# Designing a minibinder for a NUDIX domain-containing protein

The target is a NUDIX domain-containing protein from Paracholeplasma.

Target sequence: MRALFCPHCGTRLTEKRIGDEGLVPYCDSCKKPIFESSSVCILTMVINELNEVALLKQNYVSKDFYVFVAGYYKPGESAEDTVKREVFEEIGQTVNELKFIKSEYHERLDTLFLLYVSKVIKEPFVLSFEVDDAFWVKLPLDESLLNQKGVALMLYKAYLSYDETR

Starting binder sequence: QNDRRKERLIREAERIQKAALKYYRRMHQIKQKGILVLAELGDDDDSKRVEKKIEEQFRRPNSKYEQLGERLDEVEEQLEEADD

Modelled complex:
Amino acid sequence: MRALFCPHCGTRLTEKRIGDEGLVPYCDSCKKPIFESSSVCILTMVINELNEVALLKQNYVSKDFYVFVAGYYKPGESAEDTVKREVFEEIGQTVNELKFIKSEYHERLDTLFLLYVSKVIKEPFVLSFEVDDAFWVKLPLDESLLNQKGVALMLYKAYLSYDETR
Amino acid sequence: QNDRRKERLIREAERIQKAALKYYRRMHQIKQKGILVLAELGDDDDSKRVEKKIEEQFRRPNSKYEQLGERLDEVEEQLEEADD
Repeated sequence: MRALFCPHCGTRLTEKRIGDEGLVPYCDSCKKPIFESSSVCILTMVINELNEVALLKQNYVSKDFYVFVAGYYKPGESAEDTVKREVFEEIGQTVNELKFIKSEYHERLDTLFLLYVSKVIKEPFVLSFEVDDAFWVKLPLDESLLNQKGVALMLYKAYLSYDETR
Repeated sequence: QNDRRKERLIREAERIQKAALKYYRRMHQIKQKGILVLAELGDDDDSKRVEKKIEEQFRRPNSKYEQLGERLDEVEEQLEEADD
């Protein structure tokens, strides 16, 4: 999506040469270049004190497979704050400890995924309208529960490698 | 009289800018929801159907956003004439 107006103030963008970046969209009102950037999403496993992970059923995403908590990074907060907010909003769980695993670039979607493990104390789920169901499932997972082509499996694989390296 | 015309044009430009932010945010939300769905799909027929739906949802707000750009160009040209 190419911006025609500044996303902060709505002033029509111009173009300005910025070093070796060439001509970039520029807001004369904000005095700032407007760089196009990849999307940023968070993706987290939510694991309780009984070593169970929350699996979500979101039929609008997939009817056949489960997913983990995911969300779009929200400007104005840290990525970690986005994770905590999304976990609470989607499944009603409070993150007590958060560990970053790694980032992963998804070329097809031009999206940077930030991968996390969220540690919680087990509580009953409180689901948002976008989550059709959620389950606590004992680790290690049966990987067939996750789409082999989806980012949920990517996160689980990263988790397995991260846990081994400590 | 010229001052009144300038004031109307300035208010029009501000209205256009606010509307542009609104359509930009709508398009961004459409993209965001689409990314999360597509991220759990392979590059297959299911993902192609989702991509087509996203494009259809995107078309109208994008058209409105572009029309606001054209309208702002007209307002800015009229403001330049008012300064002459």

Every structure and every effect on binding described here was computed, not measured in an experiment.

## Design 1: E40W

In the starting binder, which served as the first reference, E40 of helix 1 lay against target V61, V67, V151 and A152. It also hydrogen-bonded to the backbone of the last two, and through its own backbone to target N147. With tryptophan there, predicted binding was essentially unchanged, and the reference was kept.

W40 lost those hydrogen bonds but extended the packing to target L43, F68 and A70. Added nonpolar contact may have offset the lost polar bonds.

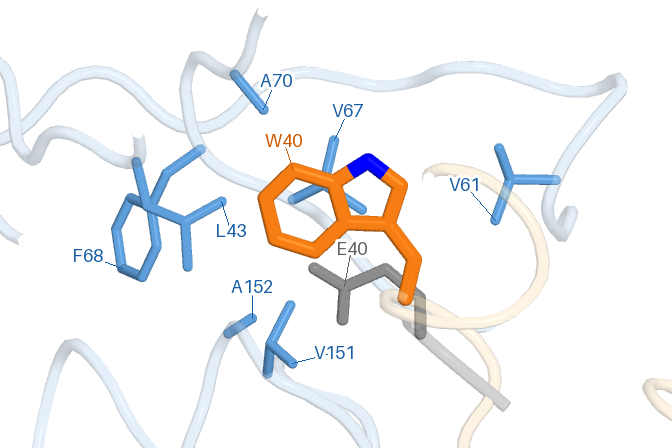
E40W among target residues including V61, V67, F68 and V151, with the old side chain gray, the new one orange and the target's residues blue. Dashes in these pictures mark polar contacts in a single prediction; only those that persist from model to model count as bonds in the text.

## Design 2: K33Y/E40L

Binder K33, in helix 1, only grazed target E130, while E40 made the contacts just described. The pair was predicted to diminish binding and was dropped.

No reliable bound arrangement emerged. Leucine offers neither glutamate's side-chain hydrogen bonds nor tryptophan's broad surface, which might explain the loss, but K33Y could also have been responsible.

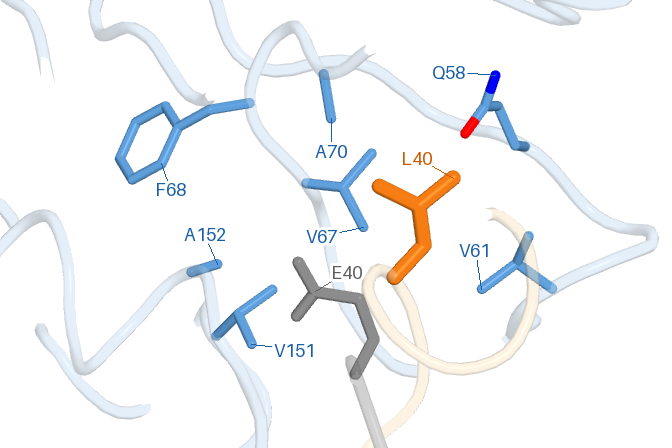
E40L with nearby target residues, including V61, V67, V151 and A152.

## Design 3: H28V/L72H

Binder H28, in helix 1, brushed target M1, and L72, in helix 2, rested on target F5 and R12. Predicted affinity increased greatly, and this design became the reference.

Both new residues kept their predecessors' contacts. Elsewhere, binder I16 and Q17 gained packing on target F5, and binder Q32 gained a backbone hydrogen bond to target Y72, while binder L36 left target C41 and G71. A closer fit around the F5 ring may have helped, but neither mutation was tested alone.

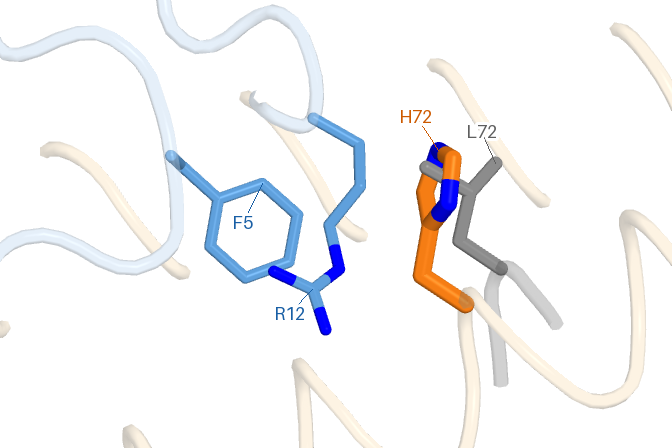
L72H beside target F5 and R12.

## Design 4: E51G

Binder E51, in helix 2, formed a salt bridge with target R108. Replacing it with glycine left the modelled interaction about as strong, so the reference stayed.

G51 had no lasting contact with the target. The salt bridge appeared dispensable, perhaps because an exposed ion pair gains little over the same charges surrounded by water.

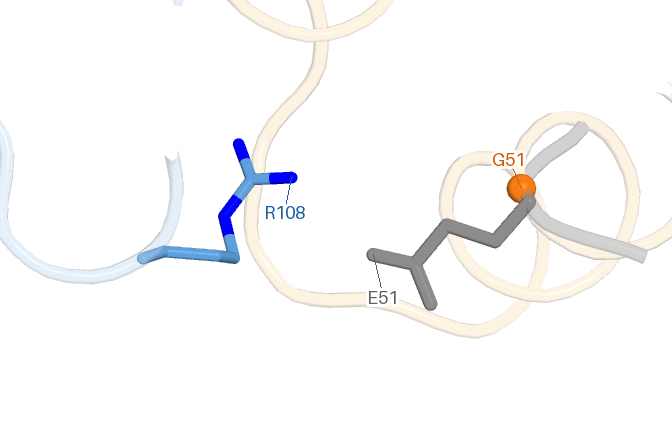
E51G near target R108.

## Design 5: A39S

Binder A39, in helix 1, sat against target V151 and shared a backbone-to-backbone hydrogen bond with it. The calculation had no real preference between alanine and serine, and alanine was retained.

S39 preserved both interactions, although the bridge from binder E51 to target R108 disappeared. Serine was probably small enough to let the backbones stay close.

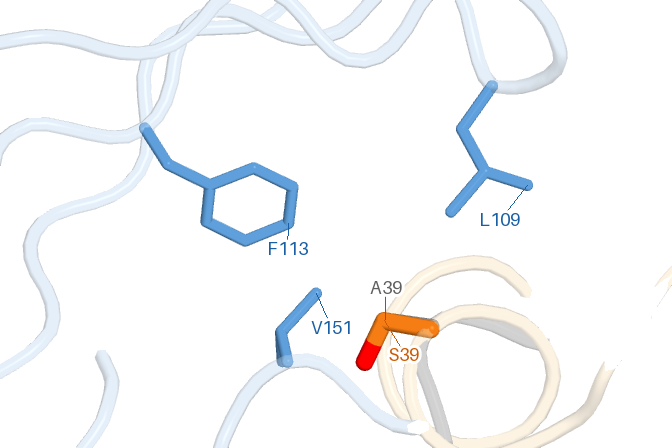
A39S with target L109, F113 and V151.

## Design 6: I35V

Binder I35, in helix 1, leaned on target Y72. Shortening it to valine made no appreciable difference to predicted affinity, and the mutation was not adopted.

V35 still met Y72 and also touched target L109. Either branched, nonpolar side chain seemed to suit this patch.

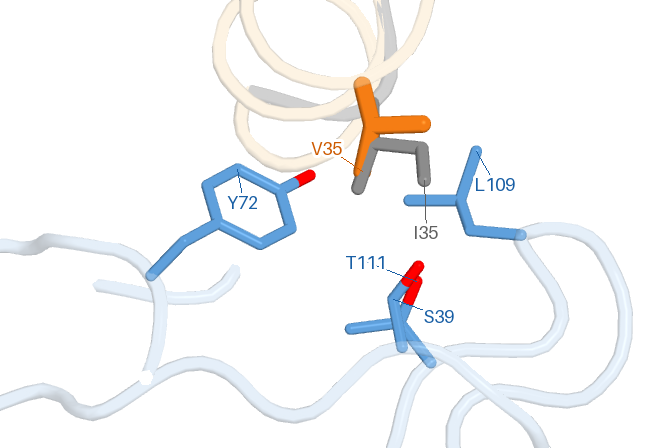
I35V with target S39, Y72, L109 and T111.

## Design 7: Y65D/E66L

In helix 2, binder Y65 packed against target L4 and F5 and hydrogen-bonded to their backbone, while E66 scarcely reached L4. The modelled interaction got much weaker, and the pair was discarded.

The binder could not be placed with confidence. Aspartate lacks tyrosine's ring and reach and puts a charge beside nonpolar residues, making Y65D the likelier cause, though E66L may have contributed.

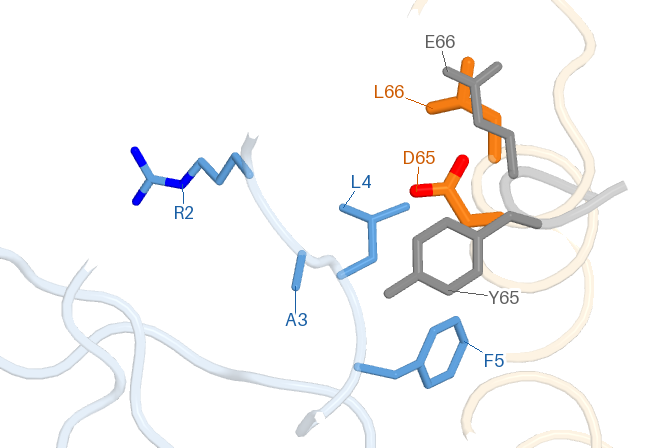
Y65D/E66L alongside target R2, A3, L4 and F5.

## Design 8: D44T

Binder D44, in the loop between the helices, had only marginal contact with target K149. Predicted binding held steady with threonine, and the reference was unchanged.

T44 was just as peripheral. Binder L36 regained target C41 and G71, while binder E40 lost its bonds to the backbone of target V151 and A152. Such shifts may have balanced out.

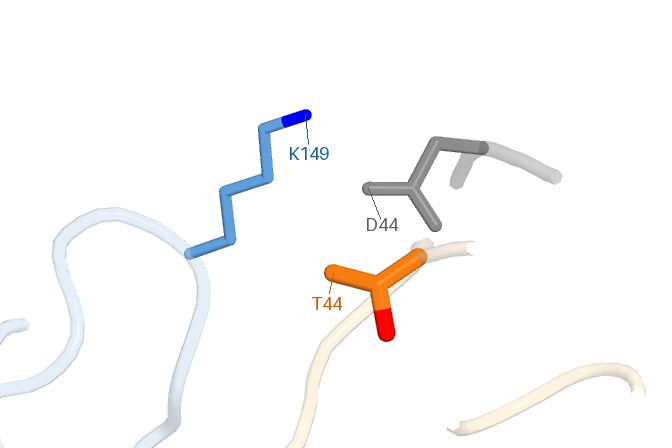
D44T near target K149.

## Design 9: E51K/Y65F

This design altered binder E51, the salt-bridge partner of target R108, and binder Y65, which engaged target L4 and F5. It was strongly disfavored by the calculation and set aside.

K51 brought a positive charge close to R108. F65 kept the packing but, lacking a hydroxyl, lost the hydrogen bonds, and binder L68 came away from target F5. Since E51G had been tolerated, losing the bridge alone was an unlikely explanation. Charge repulsion, the missing hydroxyl or both were more plausible.

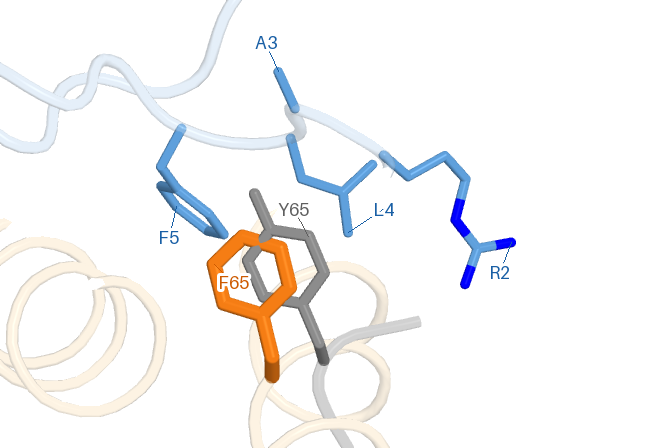
Y65F alongside target R2, A3, L4 and F5.

## Design 10: Q17F/R25K

In helix 1, binder Q17 lay across target F5, G10 and T11, and R25 just reached target H8. Predicted affinity decreased sharply, so neither mutation was kept.

F17 retained F5 and G10 but not T11, and K25 made no persistent contact. Binder I16 also lost target F5, and binder L21 lost target P7 and C9. The rigid ring may have pushed the helix off this loop, although its effect was not isolated.

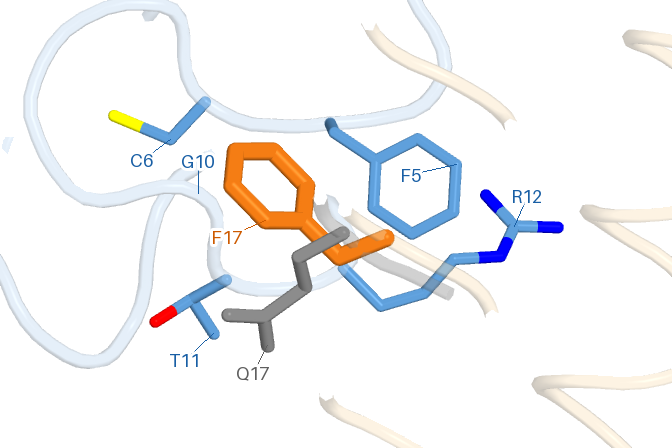
Q17F with target F5, C6, G10, T11 and R12.

## Design 11: Y24W

Binder Y24, in helix 1, covered target M1, A3 and P7. Tryptophan was predicted to boost binding, and this design, which also carried H28V/L72H, became the reference.

W24 kept those contacts and added target R2. The larger indole ring probably covered the target's N-terminal segment more fully. Here the gain could be assigned to a single mutation.

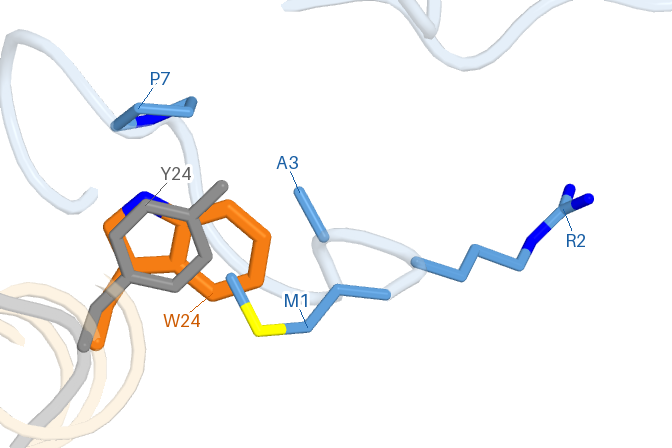
Y24W against target M1, R2, A3 and P7.

## Design 12: Q17N/L38V

Binder Q17 touched target F5, G10 and T11. Farther along helix 1, L38 rested on target L109 and made a backbone hydrogen bond to target R108. Shortening both left predicted binding about the same, and the reference stood.

N17 reached only G10, and V38 kept L109 without the hydrogen bond. New packing, of binder L36 on target C41 and G71 and of binder A39 on target F113, may have compensated.

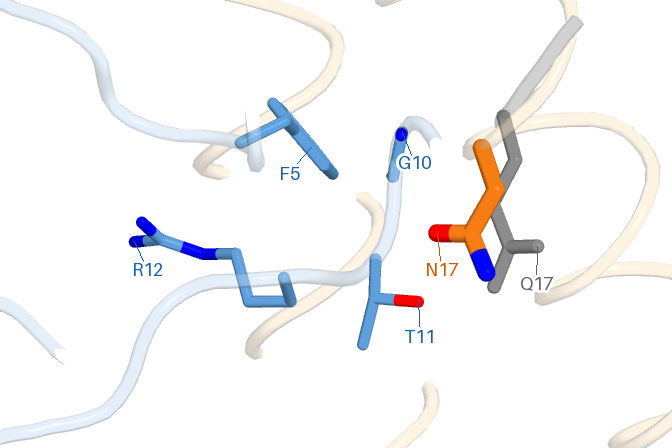
Q17N with target F5, G10, T11 and R12.

## Design 13: A39L/Y65V

Binder A39 sat backbone to backbone with target V151, and binder Y65 was hydrogen-bonded to target L4 and F5. Predicted binding was greatly reduced, and the design was abandoned.

The calculation found no dependable complex. Leucine may have crowded a site that accepted alanine and serine, while valine removed both the ring and the hydroxyl of Y65. Either could have accounted for the result.

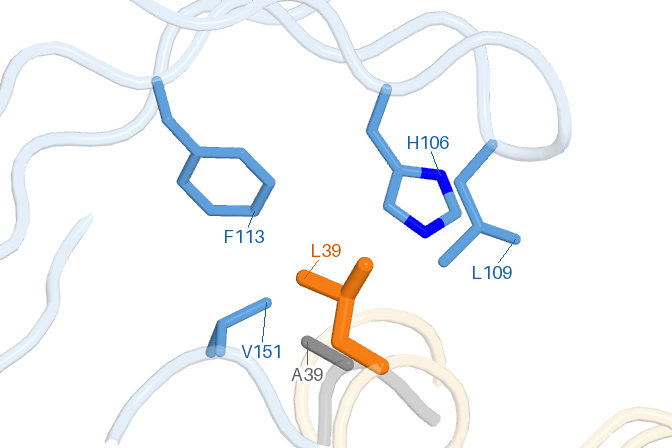
A39L with target H106, L109, F113 and V151.

## Design 14: L21F/L38Y

In helix 1, binder L21 nestled against target P7, C9 and G10, while L38 contacted target R108 and L109. With aromatic rings at both positions, the modelled interaction became far weaker, and the reference remained.

F21 only skimmed P7, and Y38 packed on R108 and L109 without the backbone hydrogen bond. Binder Q17, W24 and M27 lost target T11, P7 and M1, respectively. This suggested that one or both rings had displaced the helix.

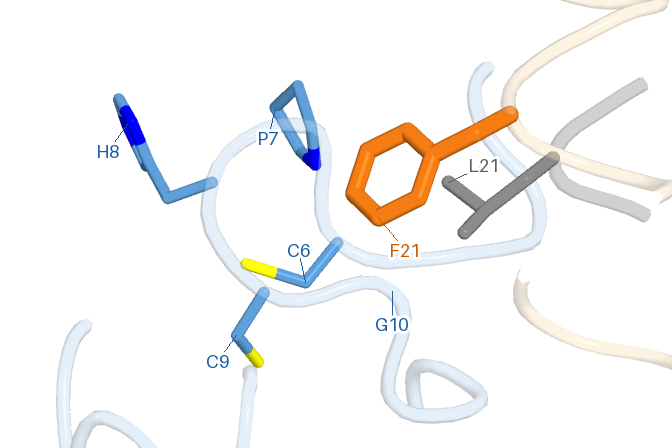
L21F beside the target loop from C6 to G10.

## Design 15: D43E/F58R

Binder D43, in the loop, touched target R108, and F58, in helix 2, touched target M1. The pair was neither favored nor disfavored by the calculation and was not carried forward.

The longer E43 formed a salt bridge with R108, and R58 still packed on M1. However, hydrogen bonds from binder E40 to target V151 and from binder L41 to R108 were lost. The extra ion pair brought no evident net benefit.

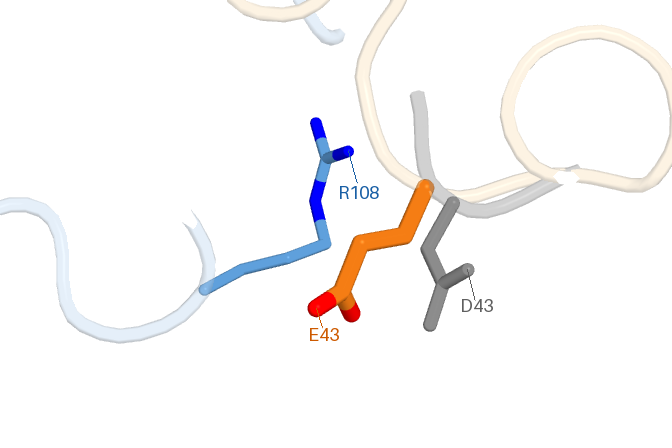
D43E next to target R108.

## Design 16: Q17H/K31L

Binder Q17 contacted target F5, G10 and T11, while K31, also in helix 1, lightly touched target S39 and Y72. Predicted affinity decreased, and the reference was retained.

H17 kept the same partners, L31 packed on target M1, and binder E40 gained target G150. These contacts did not explain the decline. A ring at position 17 had accompanied a loss before, but again alongside another mutation.

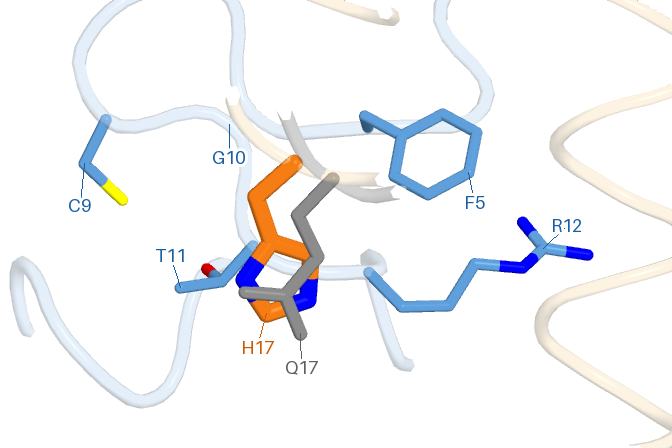
Q17H with target F5, C9, G10, T11 and R12.

## The final design and what the target wants

The best binder was design 11, carrying Y24W/H28V/L72H. Its predicted binding was greatly improved over the start, and its interface was modelled with confidence.

Final binder sequence: QNDRRKERLIREAERIQKAALKYWRRMVQIKQKGILVLAELGDDDDSKRVEKKIEEQFRRPNSKYEQLGERHDEVEEQLEEADD

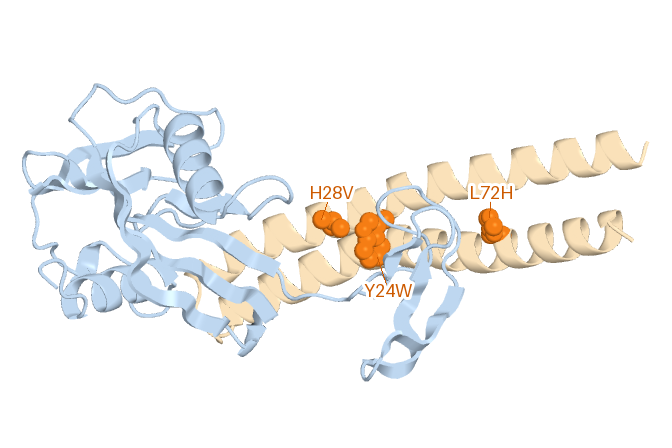
The whole final complex, with the target pale blue, the binder pale orange and the side chains that differ from the start as orange spheres.

The predictions favored close coverage of the target's N-terminal segment. Tryptophan was preferred at binder position 24, over target M1 to A3 and P7, and V28 with H72 was favored as a pair. Binder I16, Q17, A20, Y65, L68 and H72 surrounded target F5. Tyrosine, offering both a ring and a hydroxyl, looked the safest choice at binder position 65, as did glutamine or asparagine at 17 and leucine at 21.

At the other end of helix 1, the calculations accepted isoleucine or valine at 35, leucine or valine at 38, and a small residue at 39 against target V151. Position 40 accommodated either hydrogen-bonding glutamate or broadly packing tryptophan. Salt bridges to target R108 appeared optional.

The predictions argued against replacing binder Y65, placing rings at 17, 21 or 38, using leucine at 39 or 40, and bringing a positive charge near target R108. Each of these cautions came from paired mutations, so the individual causes remained uncertain.